# Side-chain replacements in a minibinder against an acetyltransferase

The target is an acetyltransferase from Pseudomonadota.

Target sequence: MDSVTVFQVAADRIETHFDDLAAIIRESVGGGGAIGFLQPFTADDADRFWRRTIRPEIASGQRILFAAARNGPIVGTVQLVVGMPPNQPHRCEIAKMAVRPAARRQGIARALLAAAERQARALGRTLVTLDTRTGDSAEALYASMGFERAGIIPDYALDPDGAARHATTCMFKRL

Starting binder: SIDFSKLSRQELLEVRVDMFGELEDYAYENNDEELADQIEAVMKKLVQAETHEDIVEIAEELAEMVEEINQ

Computed backbone of the complex, before any changes:
């Protein structure tokens, strides 16, 4: 079996991985993934997201980016949001799970989540929260990792093609 | 066989995370799409699980799948 390596991407390494990072989001959104973008995910979208939004948040310590590689290129990412409001020092969030379609169903997402959880524990966080499109396979994956459903918010976001709105399932895990 | 009904919630979580990982690795290594579909179906049962007994039954199902691949 090809080994999966999971690592943190420092702010000064965003540029090194930029093409892969852009492709991961583009492919996910292009395949209908509900991760906060509409189709098409453009080069300008990738620049605004990775270089102008995420990189500064990593540099300031508010967010940790995990990447997974198999045989060289990055094939998936997840983000751990640790910059919480002052009354929530115990909490963190999982955001922007995305795995390239060709790498799905190979345990990549599970490996990314395991690494994010290990980091949350290492930081003394005791509550991890997230939301995911209701009915997506990701909802079942999070349940399999011990996340519990807190509730569903209807009409939460547009589908990537902009045609309709979907609900989100809010989930949590105590560490 | 293991009596999953005697495990705590945390112990059941740890065991099933290990079993999912083992099953996913096996399905990938063997290009076993049927097993991959079965794994996903079991994950979906957890979304709907409400009781300790529901969780125990799911762990038992995973254990049977693990036993089958390890023959």
């Amino acid at each position: 079996m090809d080994s999966v390596t999971v690592f943190q991407v420092a702010a000064d390494r965003i540029e090194t991985h930029f093409d892969d990072l852009a492709a991961i989001i583009r492919e996910s959104v292009g395949g209908g993934g509900a991760i906060g973008f509409l189709q098409p995910f453009t080069a300008d979208d990738a620049d605004r997201f990775w270089r102008r939004t995420i990189r500064p948040e990593i540099a300031s310590g508010q967010r940790i980016l995990f990447a997974a590689a198999r045989n060289g290129p990055i094939v998936g990412t997840v983000q751990l949001v640790v910059g919480m409001p002052p009354n929530q020092p115990h909490r963190c969030e999982i955001a922007k799970m995305a795995v390239r379609p060709a790498a799905r169903r190979q345990g990549i997402a599970r490996a990314l989540l395991a690494a994010a959880e290990r980091q949350a524990r290492a930081l003394g966080r005791t509550l991890v929260t997230l939301d995911t499109r209701t009915g997506d396979s990701a909802e079942a994956l999070y349940a399999s990792m011990g996340f519990e459903r807190a509730g569903i918010i209807p009409d939460y976001a547009l589908d990537p093609d902009g045609a309709a709105r979907h609900a989100t399932t809010c989930m949590f895990k105590r560490l | 066989s293991i009596d999953f009904s005697k495990l705590s919630r945390q112990e059941l979580l740890e065991v099933r995370v290990d079993m999912f990982g083992e099953l996913e690795d096996y399905a990938y290594e063997n290009n076993d799409e049927e097993l991959a579909d079965q794994i996903e179906a079991v994950m979906k049962k957890l979304v709907q699980a409400e009781t300790h007994e529901d969780i125990v039954e799911i762990a038992e199902e995973l254990a049977e799948m693990v036993e089958e691949i390890n023959q």

All structures and changes in binding described here are computed predictions, and none has been checked by experiment.

## E24Q + Y28R

Replacing these two residues in the binder's first helix leaves predicted binding about the same. The starting design has no reliable placement on the target, and in the mutant neither Q24 nor R28 finds a lasting partner. The starting design remains the incumbent, the best so far and the basis of the next mutant.

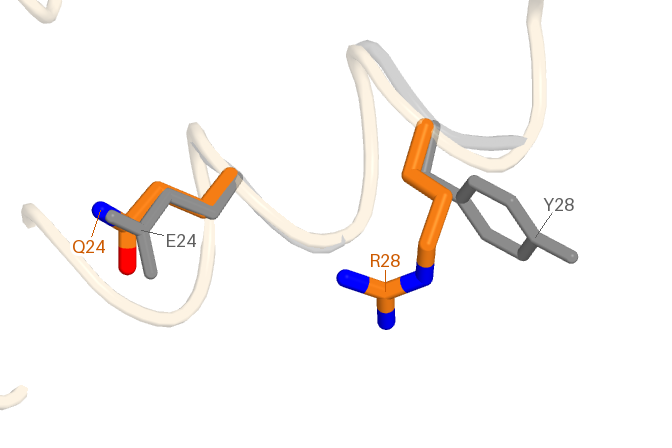
E24Q + Y28R with the old binder overlaid on the new pose, old side chains gray and new ones orange; target residues, blue in other close-ups, are too distant to appear. In every panel, a dashed line is a polar contact in that particular model; only those that persist from model to model count as bonds in the text.

## K44F

Phenylalanine at position 44, in helix 2, brings a large predicted gain. The binder now has a defined pose, with F44 lying against target G135, S137 and A140. These small residues probably leave a shallow surface that suits a flat ring better than a flexible, charged lysine. K44F is carried forward.

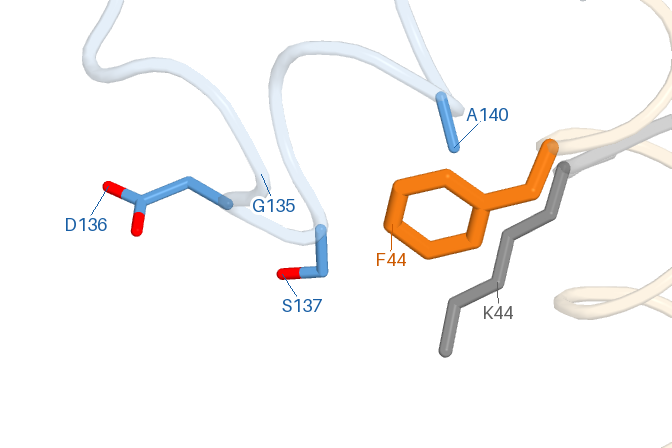
K44F beside target G135, D136, S137 and A140.

## V47L

Predicted binding hardly changes with V47L in helix 2. Valine already meets target E139 and A140, and the longer leucine also reaches A143 and R149. Elsewhere, the backbone of binder A36 gains a hydrogen bond to target R105, while binder L46 leaves A143. These changes may offset one another, and V47 stays.

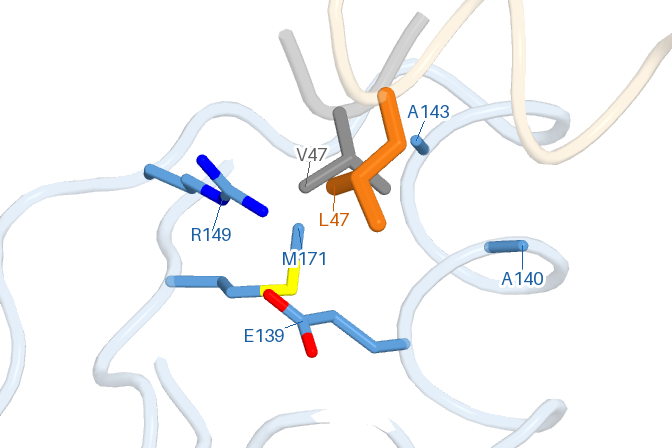
V47L with target E139, A140, A143, R149 and M171.

## L13R + V17I

Together, these helix 1 replacements yield a predicted gain. R13 keeps leucine's contact with target G146, adds one with K173 and hydrogen-bonds to the R174 backbone, despite the nearby positive charges of target R121 and K173. I17 rests on target M145, which valine only grazed. Binder L46 loses contact with target S144. The hydrogen bond, the fuller nonpolar packing or both could be responsible, and both replacements enter the incumbent.

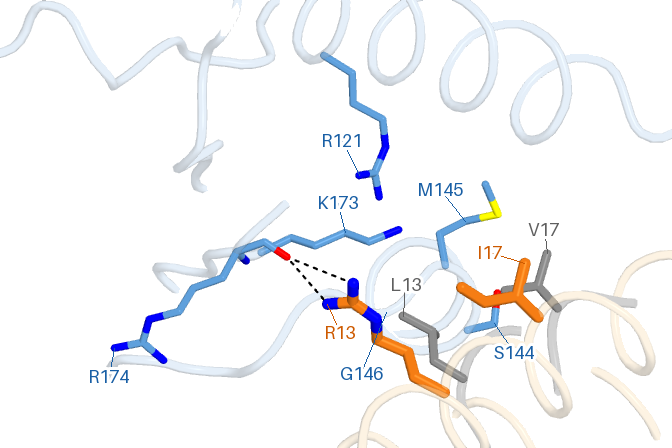
L13R + V17I among target R121, M145, G146, K173 and R174.

## R9H + I17Y

This helix 1 pair produces a predicted loss. Binder R9 forms a salt bridge with target E148, which the shorter, mostly neutral histidine scarcely reaches. Y17 meets target M145 as isoleucine does, and binder Y28 loses a hydrogen bond to target Q106. The missing bridge is a plausible cause, although the bulkier tyrosine may contribute. Neither replacement is kept.

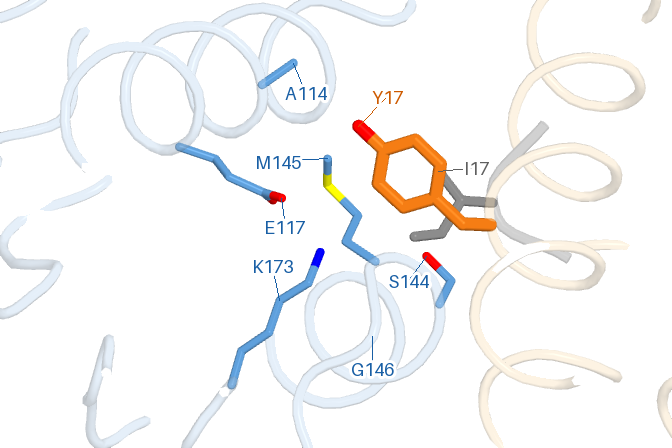
I17Y near target A114, E117, M145 and G146.

## L46N

A predicted gain follows from L46N in helix 2. Leucine lies against target A143, whereas asparagine hydrogen-bonds to its backbone, suggesting that this spot rewards a polar partner. Binder E50 also gains a salt bridge with target R149. Binder Y28 trades its contact with target R70 and its hydrogen bond to Q106 for packing against R105 and G107, and binder R13 leaves target K173. The benefit may be spread across these shifts. N46 joins the incumbent.

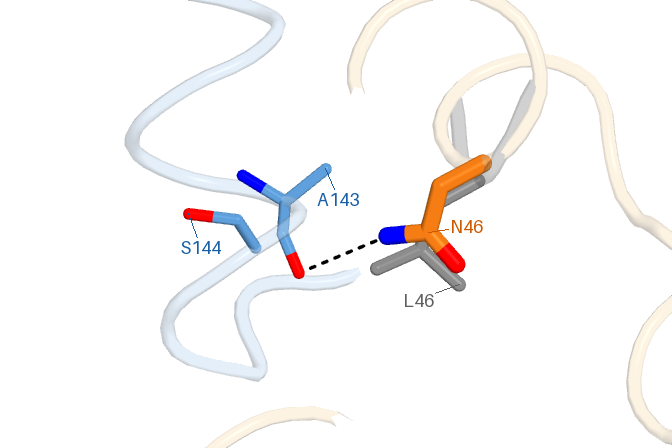
L46N next to target A143 and S144.

## D37Q

D37Q, in helix 2, causes a large predicted loss. Aspartate forms a salt bridge with target R105, but neutral glutamine only brushes that arginine, and binder A36 loses touch with it too. The negative charge appears to matter, and D37 is retained.

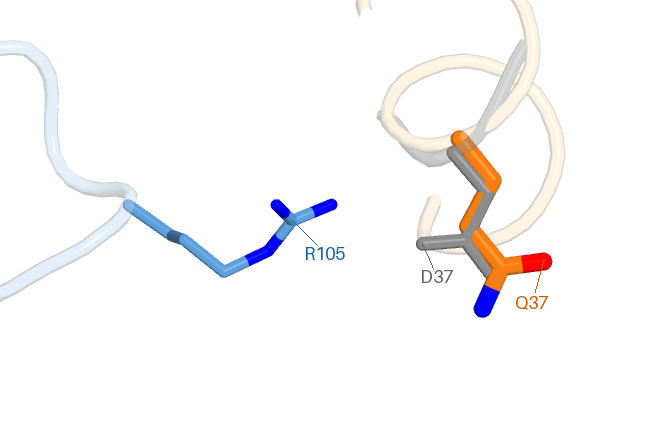
D37Q and target R105.

## G21Y

Exchanging glycine 21 in helix 1 for tyrosine leads to a large predicted loss. Glycine makes only marginal contact with target R110, while the ring settles against it, as does binder E24. Binder R13 also moves away from the like-charged target R121. However, binder A36 loses target R105, and binder E50 loses its bridge to target R149. The added bulk probably shifts the binder at the expense of distant contacts, so G21 stays.

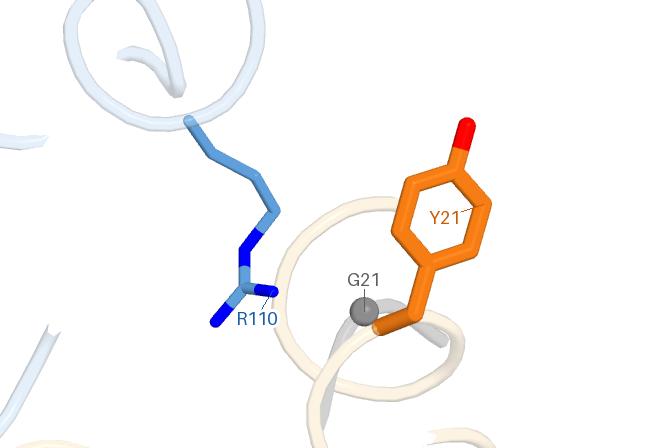
G21Y alongside target R110.

## A36E

The helix 2 mutant A36E shows a predicted loss. Glutamate preserves alanine's contact with target R105 and adds a salt bridge to it. Yet binder Y28 comes away from R105 and G107, and binder V47 from target A140. Since R105 already has acidic partners, another may add less than it disturbs. The incumbent keeps A36.

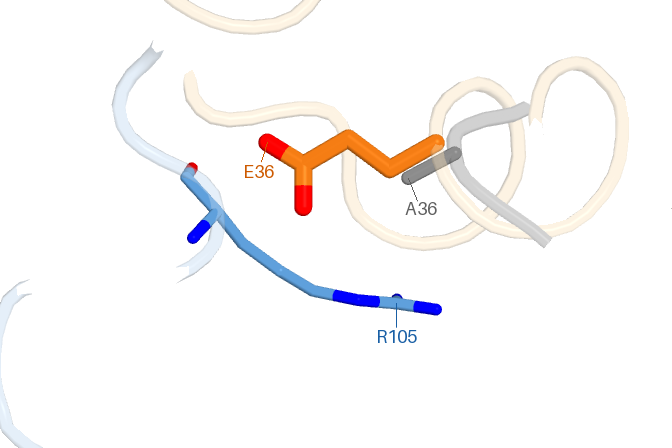
A36E with target R105.

## G21W + Q48E

Combining G21W in helix 1 with Q48E in helix 2 gives a large predicted loss. Both original residues have only faint target contacts, whereas W21 lies on target R110 and A114 and E48 bridges to R149. Meanwhile, binder E50 loses its own bridge to R149, and binder Y28 leaves target R105 and G107. The G21Y result points to ring bulk as a cause, but Q48E is not tested alone. Both are discarded.

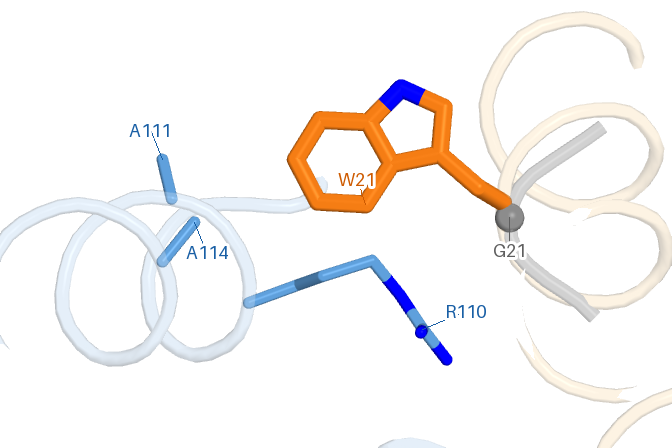
G21W beside target R110, A111 and A114.

## G21E

Glutamate at the same helix 1 position is predicted to be roughly neutral. It makes fuller contact with target R110 than glycine does, though without a salt bridge. The site thus seems to tolerate a flexible side chain better than a large ring. The incumbent is unchanged.

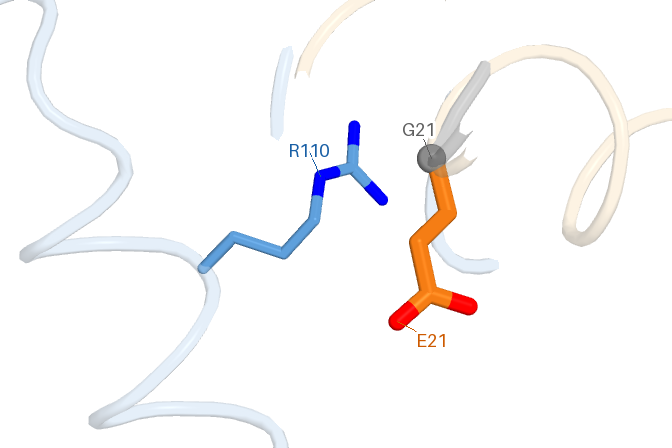
G21E and target R110.

## E53D

No appreciable change is predicted for E53D in helix 3. Neither acid engages the target consistently, which probably explains why shortening the side chain matters little. E53 remains.

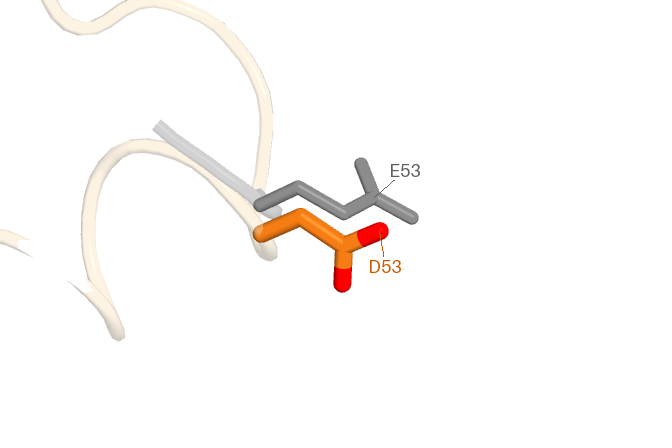
E53D, with no target residue near enough to show.

## E40I

Isoleucine at position 40 in helix 2 incurs a large predicted loss. The glutamate's salt bridge to target R105 gives way to a glancing contact. Binder A36, V47 and E50 also lose their respective contacts with target R105, A140 and R149, suggesting that the bridge helps seat the whole helix. E40 is kept.

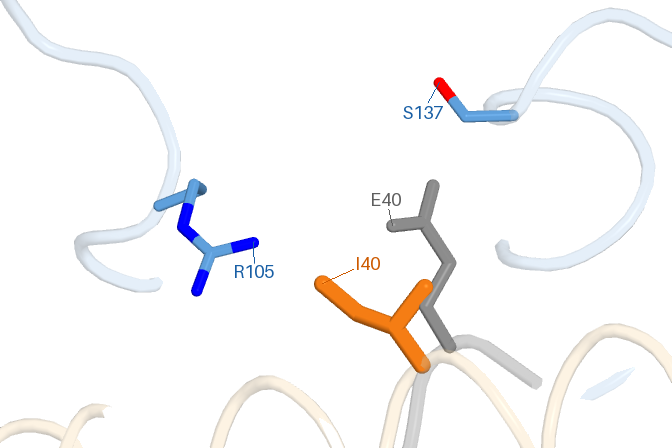
E40I near target R105 and S137.

## F20M + E33D

A large predicted loss accompanies F20M in helix 1 and E33D in helix 2. In the incumbent, F20 rests on target S144 and E33 bridges to target R105, but the mutant cannot be placed with confidence. Losing the rigid ring or shortening the acid could each be responsible, and there are no dependable new contacts to tell them apart. Neither is adopted.

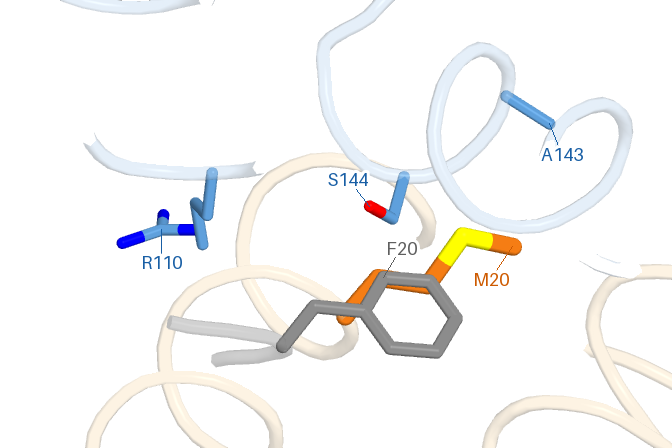
F20M with target R110, A143 and S144.

## R13E

Reversing the charge at position 13 in helix 1 results in a large predicted loss. Glutamate still touches target G146, escapes the repulsion from R121 and bridges to K173. However, it lacks the hydrogen bond to the R174 backbone and sits near the target's acidic E117. Binder I17 also loses G146, and binder Y28 shifts from target R105 and G107 to R70. Arginine's reach and backbone bond seem worth more than matching the nearby positive charges, and R13 stays.

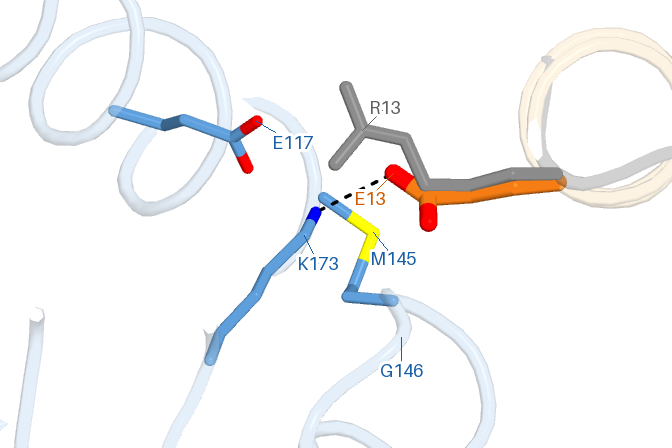
R13E, with the old binder overlaid on the new pose, among target E117, M145, G146 and K173.

## Y28D

For Y28D in helix 1, the prediction is a large loss. Tyrosine covers the target loop at R105, Q106 and G107. Of these, aspartate retains only Q106, while forming a salt bridge with target R70, and binder V47 loses target A140. The new bridge apparently cannot make up for the ring's broad coverage. The incumbent retains Y28.

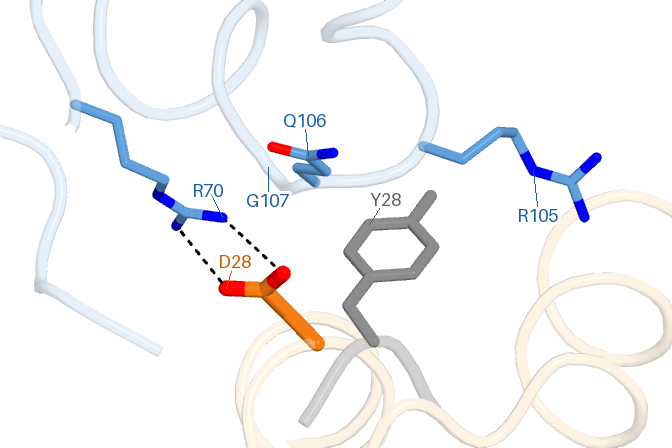
Y28D beside target R70, R105, Q106 and G107.

## M43Y + E50W

M43Y in helix 2, paired with E50W in the following loop, brings a large predicted loss. In the incumbent, M43 nestles against target A140, L141 and S144, and E50 bridges to target R149. The mutant has no trustworthy pose. Crowding at position 43 and removal of the charge at 50 are both plausible causes, and the pair is rejected.

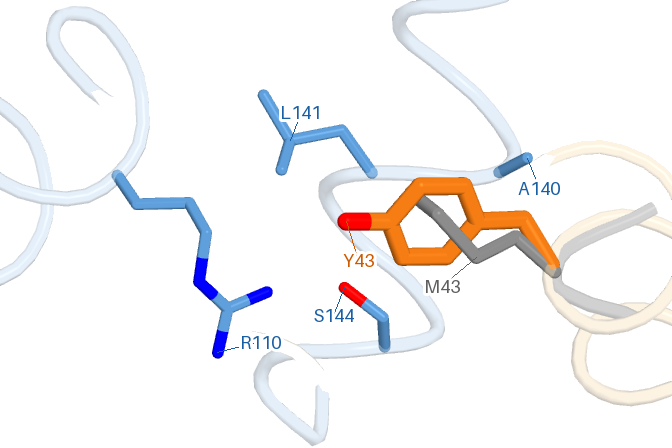
M43Y with target R110, A140, L141 and S144.

## L13R + V17I + K44F + L46N

The best design overall carries these four replacements and shows a large predicted gain over the start, with a confidently modelled interface.

Final binder: SIDFSKLSRQELREVRIDMFGELEDYAYENNDEELADQIEAVMFKNVQAETHEDIVEIAEELAEMVEEINQ

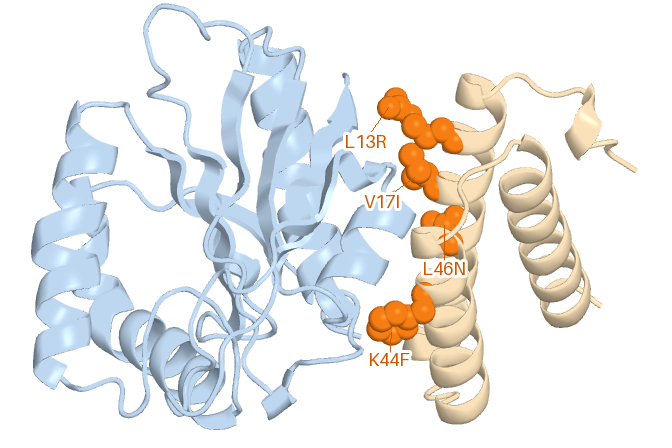
The whole final complex, with the target pale blue, the binder pale orange and side chains that differ from the start as orange spheres.

## What the target asks of a binder

The predictions favor nonpolar side chains along the target helix spanning S137 to M145. An aromatic ring at binder position 44 has the clearest support, with I17, F20, M43 and V47 completing the surface. They also favor side chains that hydrogen-bond to the target backbone: asparagine at 46 for A143 and arginine at 13 for R174.

Around target R105, the preferred arrangement has acids at binder positions 37 and 40, probably glutamate at 33, a small alanine at 36 and tyrosine at 28 covering the loop. Binder R9, E24 and E50 add modelled salt bridges to target E148, R110 and R149 respectively, although no mutant isolates their value.

The predictions argue against neutralizing D37 or E40, placing acids at 13, 28 or 36, and putting a large ring at 21. On this target, a new salt bridge or wider local contact can come with weaker predicted binding when established contacts elsewhere are lost.